Design review of a minibinder against a Mesorhizobium lipocalin-like protein

The target was a lipocalin-like domain-containing protein from an unclassified Mesorhizobium.

Target sequence: MSQLKTLLLGSWRMTSWVYEILETGEVLDALGQNPRGIISYSADDRMMVFVLRTDRSTPAALVPTSNEKIALYDSMFAYAGTYSVEHDRIVHHIDMSWNQSWEGTEQVRYLETDGRTLLYRSAPAQNPLDGKDCVHTVRFEKITSTSSH

Starting binder sequence: NISEEFYDLVWDFYREMKNGGPENPPEALLPFFVEMYKEFKKAIGGNKKELKKAKKMMFSLLKYMMRQFKFSPEEMKEVLKEFKKSIK

Modelled complex:
Amino acid sequence: MSQLKTLLLGSWRMTSWVYEILETGEVLDALGQNPRGIISYSADDRMMVFVLRTDRSTPAALVPTSNEKIALYDSMFAYAGTYSVEHDRIVHHIDMSWNQSWEGTEQVRYLETDGRTLLYRSAPAQNPLDGKDCVHTVRFEKITSTSSH
Amino acid sequence: NISEEFYDLVWDFYREMKNGGPENPPEALLPFFVEMYKEFKKAIGGNKKELKKAKKMMFSLLKYMMRQFKFSPEEMKEVLKEFKKSIK
Repeated sequence: MSQLKTLLLGSWRMTSWVYEILETGEVLDALGQNPRGIISYSADDRMMVFVLRTDRSTPAALVPTSNEKIALYDSMFAYAGTYSVEHDRIVHHIDMSWNQSWEGTEQVRYLETDGRTLLYRSAPAQNPLDGKDCVHTVRFEKITSTSSH
Repeated sequence: NISEEFYDLVWDFYREMKNGGPENPPEALLPFFVEMYKEFKKAIGGNKKELKKAKKMMFSLLKYMMRQFKFSPEEMKEVLKEFKKSIK
């Protein structure tokens, strides 16, 4: 087990998700300010991630309306799969997703960690809305349990 | 695709620079990008449209890298000038 993989084991709380326009250096929030998220890595090579926008609306009843379902769907993502750690990056091999189109795909992240903080960077990709090349940066902090005492 | 493969190499270079390795000091950033462009130019051949796309991506990534290593605006301007000159 690589040193990097050993540092990744456990659960991580998302603290920010931004993207930077490569040309200008402008930094924008990807899912609003302070999105909520957890990503977990297990020794059995499984991972899962669950992310919500902080400002999600609570439906009026237990069963959301059609428009509320659309808003809830558009304001989150969640997936699980296996992961592999390669020198300077991690690959998520998705086999379960809130969006069925993501199943069977891969997500590549370039990582930095000291075991307490974790930073992910994406490969450059065009923003679908404006076509500008950007890099996403996602930051996490390790979730630590208080010892039973 | 060409941008993903290039970014893998750029990220390897970034990590070595950040860790202070002797092979990749910050002043090696410009030569690295010049060499990568030469390799991509050979792979693309004479396709002017693809070459223009590669140049645009490389300028944007070079700017991004210089920002990560806290180059001043003046240093960035000089490096970009030399990159443009070197890839003519």

None of these binders was made or assayed; all structures and binding outcomes are computed predictions.

Round 1 tried D8M+R67K. In binder helix 1, D8 formed a salt bridge with target R89 and a hydrogen bond with target Y110. In helix 3, R67 paired with target E20, hydrogen-bonded to the target's L22 backbone and lay against its G25. With both mutations, the target was predicted to be held far more weakly. No reliable pose emerged, and either loss could have been responsible. The starting design remained the incumbent.

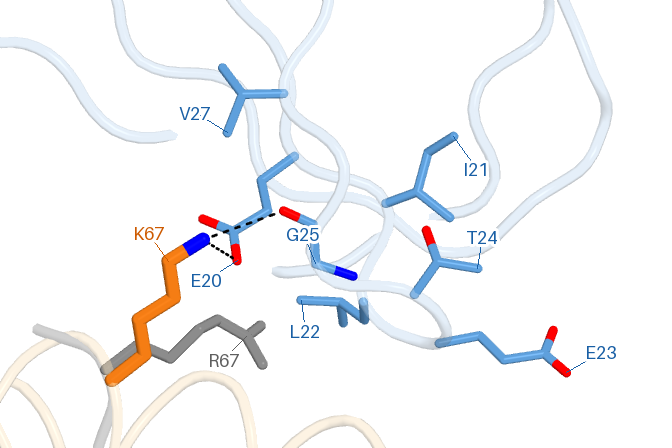
R67K is shown near target E20, L22 and G25, with the old side chain gray, the new one orange and target residues blue. Dashes in these pictures mark polar contacts in a single prediction; the text follows the consensus of the predictions, so the two can differ.

Round 2 made D12N in helix 1, where the aspartate sat near the like-charged target D88. Predicted affinity held steady, and the mutation was not kept. The asparagine found no lasting contact, suggesting that any repulsion it relieved had cost little.

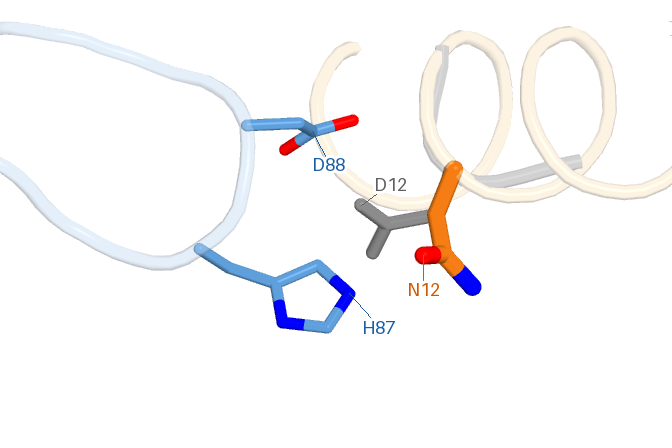
D12N is shown beside target H87 and D88.

Round 3 combined W11Y+R67M, changing the helix 1 tryptophan that rested on target Y110 and R121 and the arginine paired with target E20. Relative to the incumbent, computed affinity was lowered. The pose was too uncertain to reveal new contacts or show which mutation mattered.

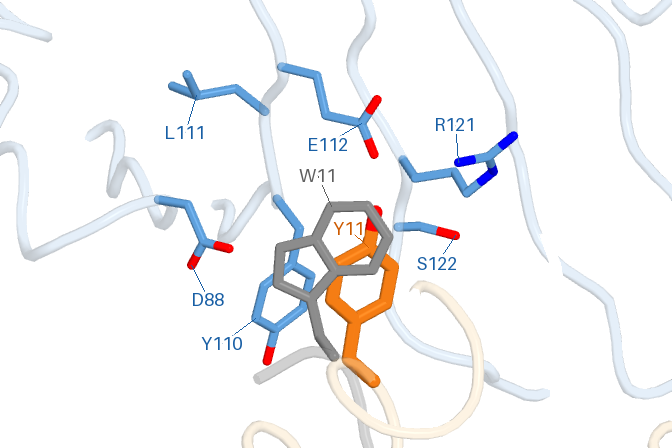
W11Y is shown with target Y110, E112 and R121.

Round 4 tested W11K alone, replacing the ring that lay against target Y110 and R121. The variant was modelled as a far worse binder than the incumbent. It had no dependable pose, but lysine plausibly gave up broad aromatic packing while bringing positive charge near target R121.

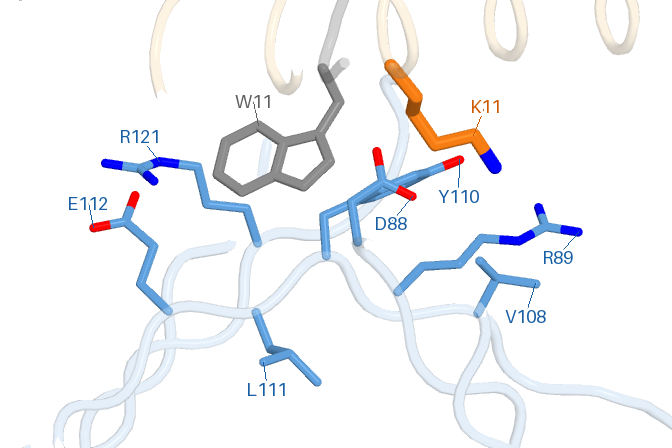
W11K is overlaid on the earlier design's pose, near target Y110 and R121.

Round 5 introduced R67N, at the residue that reached target E20, L22 and G25. The predicted hold on the target became far weaker. Contacts could not be assigned, though a short, neutral asparagine probably could neither replace the salt bridge nor reach the target backbone.

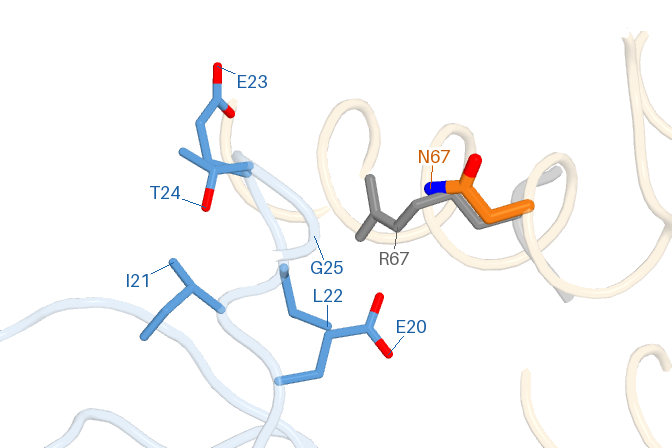
R67N is overlaid on the earlier design's pose, near target E20, L22 and G25.

Round 6 tried R15A+R67A, trimming the helix 1 arginine that leaned on target D88 and the helix 3 arginine that engaged target E20. Computed affinity declined sharply. No trustworthy pose was found. Given round 5, losing binder R67 may have been enough, leaving the part played by R15 unresolved.

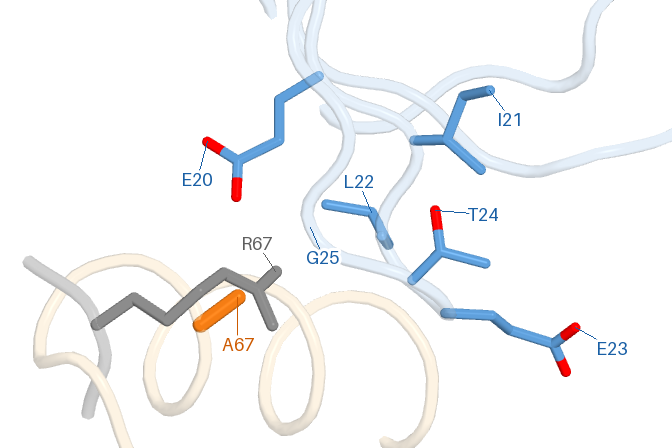
R67A is shown with target E20, L22 and G25.

Round 7 paired S60E+R67N. In helix 3, S60 touched target L22 and hydrogen-bonded to target E23, while R67 bridged to target E20. Predicted affinity fell far below the incumbent's. The binder's placement was again uncertain. Glutamate might have been repelled by this acidic patch, but R67N alone had already produced a large loss.

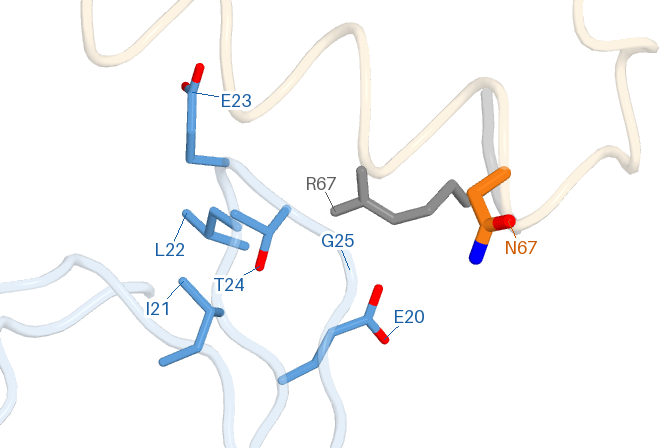
R67N is superimposed on the earlier design's pose, alongside target E20 through G25.

Round 8 made Y7F in helix 1, where the tyrosine nestled against target Y110, A123 and P124. The variant was predicted to be a far better binder and became the incumbent. Phenylalanine kept those contacts. Elsewhere, binder S3 met target P124, while target R89 gained a backbone hydrogen bond with binder D8 and a salt bridge with binder D12. Removing a hydroxyl from a largely nonpolar site probably let the helix settle more snugly.

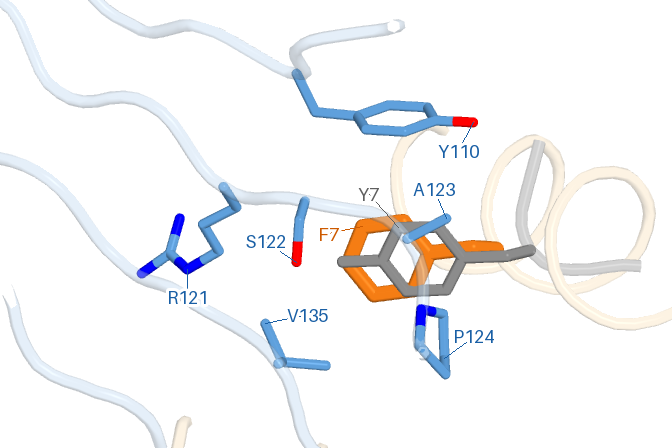
Y7F is shown among target Y110, R121, A123 and P124.

Round 9 applied R67K alone to the new incumbent, whose arginine still engaged target E20, the L22 backbone and G25. With lysine there, the target was expected to be held far more weakly. The salt bridge survived, but the hydrogen bond moved to the target's G25 backbone, and binder K63 lost its pairing with target E23. New contacts from binder Y14, M57 and Y64 did not compensate. Positive charge alone seemed insufficient; this target loop probably suited arginine's reach and hydrogen-bonding geometry.

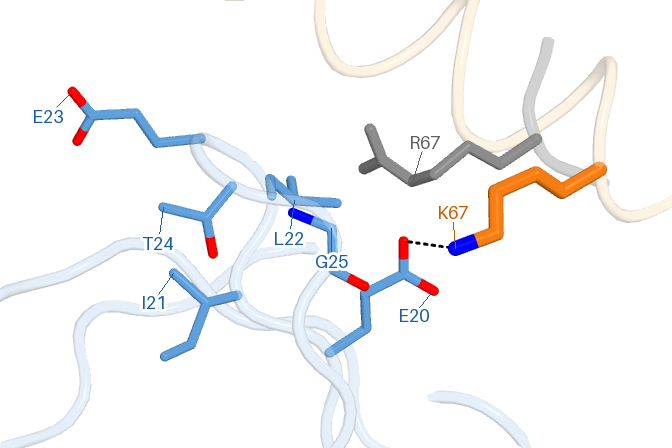
R67K is shown beside target E20, L22, E23 and G25.

Round 10 tried E4Q+S60L. In helix 1, E4 only grazed target V108, Y110 and A123, and in helix 3, S60 rested on target L22. Predicted affinity improved greatly, and both mutations joined Y7F in the incumbent. Binder Q4 settled against target V108 and A123, while L60 spanned target L22, E23 and D133. Binder F7 also gained contact with target S122, and binder L61 with target P124. Leucine probably filled space that serine had left open, although this round did not separate the two mutations.

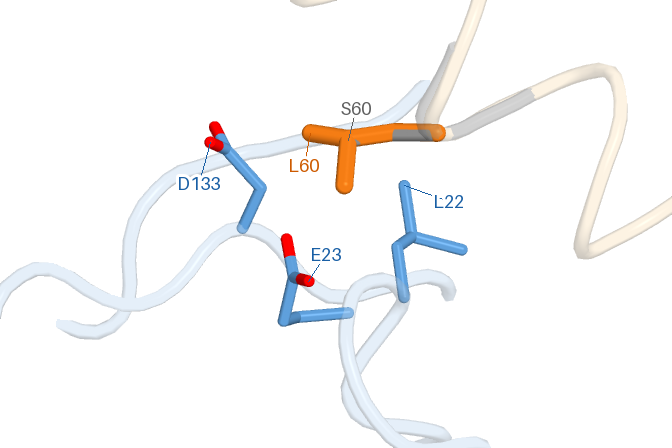
S60L is shown with target L22, E23 and D133.

Round 11 made K48E+S86V, in helices 3 and 4, where neither original residue consistently touched the target. Computed affinity was neither raised nor lowered appreciably, and the incumbent stayed. The new residues also lay outside the interface, which likely explained the result. Binder Q4 and R15 lost their packing against target A123 and D88, respectively, without evident cost.

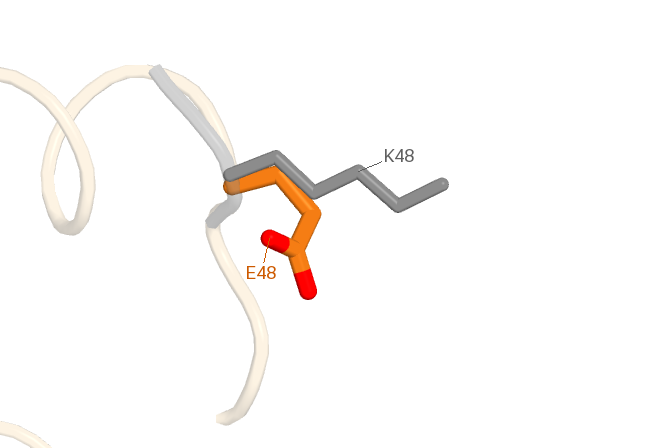
K48E is shown with no target residue close enough to draw.

Round 12 tested L60H, replacing the leucine that covered target L22, E23 and D133. The variant was modelled as a worse binder than the incumbent. Histidine still touched target L22 and E23 and hydrogen-bonded to D133, but binder F7 lost contact with target R121 and S122. The added polar bond apparently did not make up for leucine's nonpolar fit.

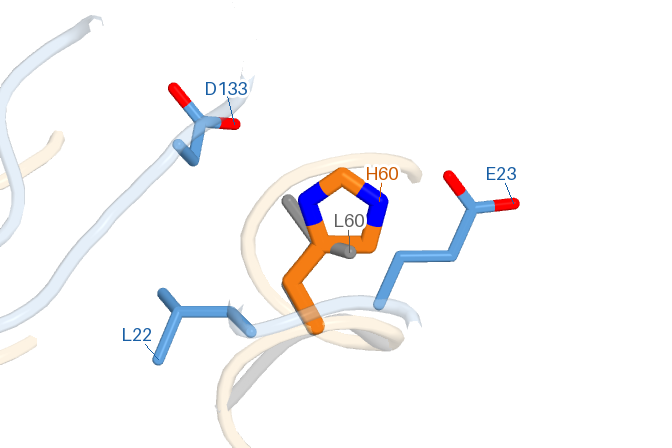
L60H is shown against target L22, E23 and D133.

Round 13 combined W11F+K56R. Binder W11 now hydrogen-bonded to target D88 and lay across target Y110, L111, E112 and R121, while K56 in helix 3 merely brushed target D133. The target was predicted to be held about equally tightly, so neither mutation was adopted. Binder F11 retained target Y110 and L111, and R56 formed a salt bridge with target D133, but binder D12 lost its bridge to target R89. A smaller aromatic ring may have sufficed, or the new salt bridge may have masked its cost.

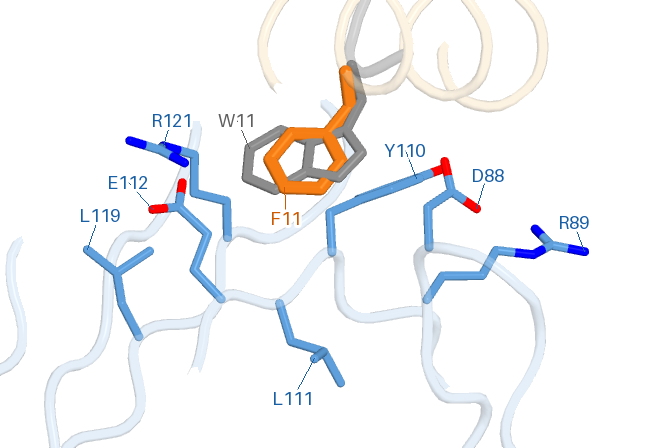
W11F is shown among target D88, Y110, L111, E112 and R121.

Round 14 tried Q4E+R15L. Binder Q4 touched target V108 and A123, while R15 paired with target D88, lay against E112 and hydrogen-bonded to the target's L111 backbone. Computed affinity held steady, leaving the incumbent in place. Binder E4 kept target A123, and L15 still touched target D88 and E112 without the polar bonds. Both positions seemed tolerant, hinting that S60L had mattered more in round 10, though offsetting effects remained possible.

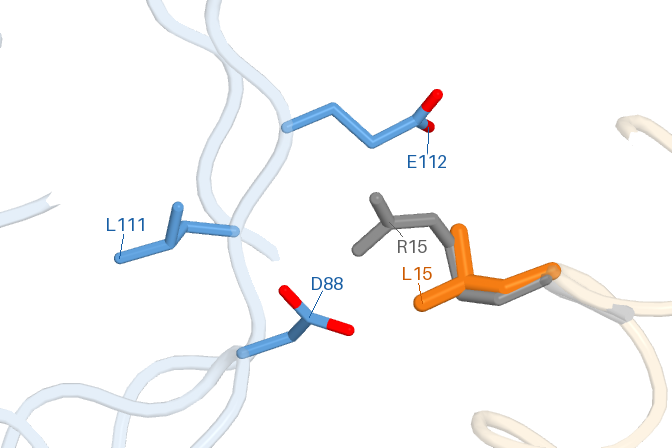
R15L is shown with target D88, L111 and E112.

Round 15 made L60Q, again changing the side chain that lay over target L22, E23 and D133. Relative to the incumbent, predicted affinity was lowered. Glutamine kept target L22 and D133 but not E23, and binder F7 and L61 lost contact with target R121 and P124, respectively. As with histidine, a polar replacement seemed to seat both helices less well.

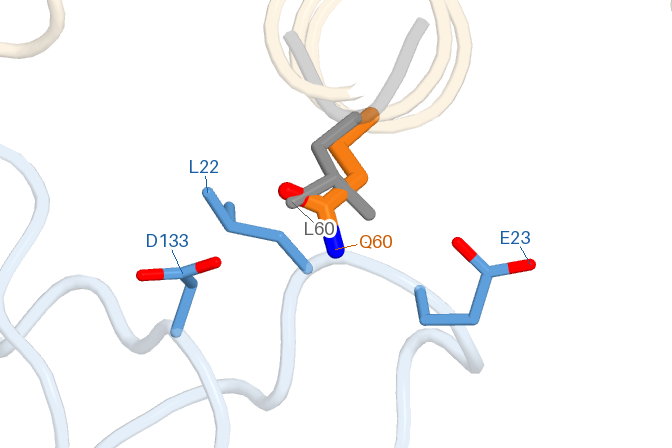
L60Q is shown beside target L22, E23 and D133.

Round 16 paired D12Q+M57Y. Binder D12 sat near target D88 and bridged to target R89, while M57 in helix 3 rested on target P124. The variant was predicted to be a worse binder than the incumbent. Binder Y57 kept target P124 and hydrogen-bonded to target D133, but Q12 made no stable contact and binder D8 lost its backbone hydrogen bond with target R89. Losses around R89 may have outweighed gains elsewhere, although the bulkier tyrosine could also have been responsible.

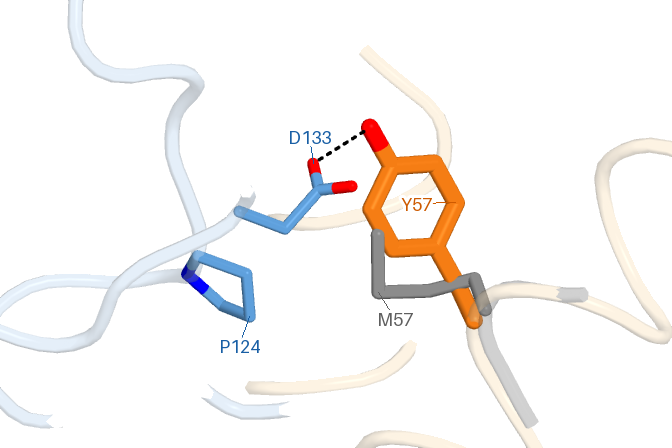
M57Y is shown with target P124 and D133.

The best design overall was the round 10 incumbent, carrying E4Q+Y7F+S60L. It was predicted to bind far better than the starting design, with a confidently modelled interface.

Final binder sequence: NISQEFFDLVWDFYREMKNGGPENPPEALLPFFVEMYKEFKKAIGGNKKELKKAKKMMFLLLKYMMRQFKFSPEEMKEVLKEFKKSIK

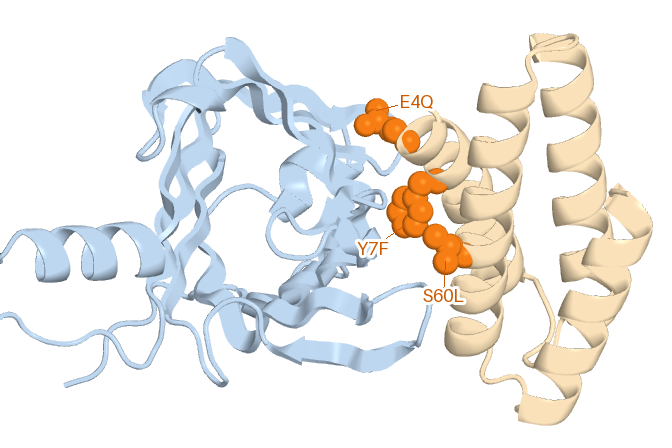
The whole final complex is shown with the target pale blue, the binder pale orange and the side chains that differ from the start as orange spheres.

The predictions favored an interface carried by binder helices 1 and 3. On helix 1, they preferred phenylalanine to tyrosine at position 7, against target Y110, A123 and P124. Position 11 appeared to need an aromatic ring over target Y110, and aspartates at 8 and 12 paired with target R89, though their individual value was not established. On helix 3, they favored leucine at 60 against target L22 and arginine at 67 for target E20 and the neighboring backbone. Binder K63 paired with target E23, and binder Y64 and Q68 hydrogen-bonded to target R121, but these were never varied.

Binder positions 4, 15, 48 and 86 looked more permissive, on the evidence of paired mutations only. The changes the predictions most clearly disfavored were lysine at 11, histidine or glutamine at 60, and replacing R67, even with lysine.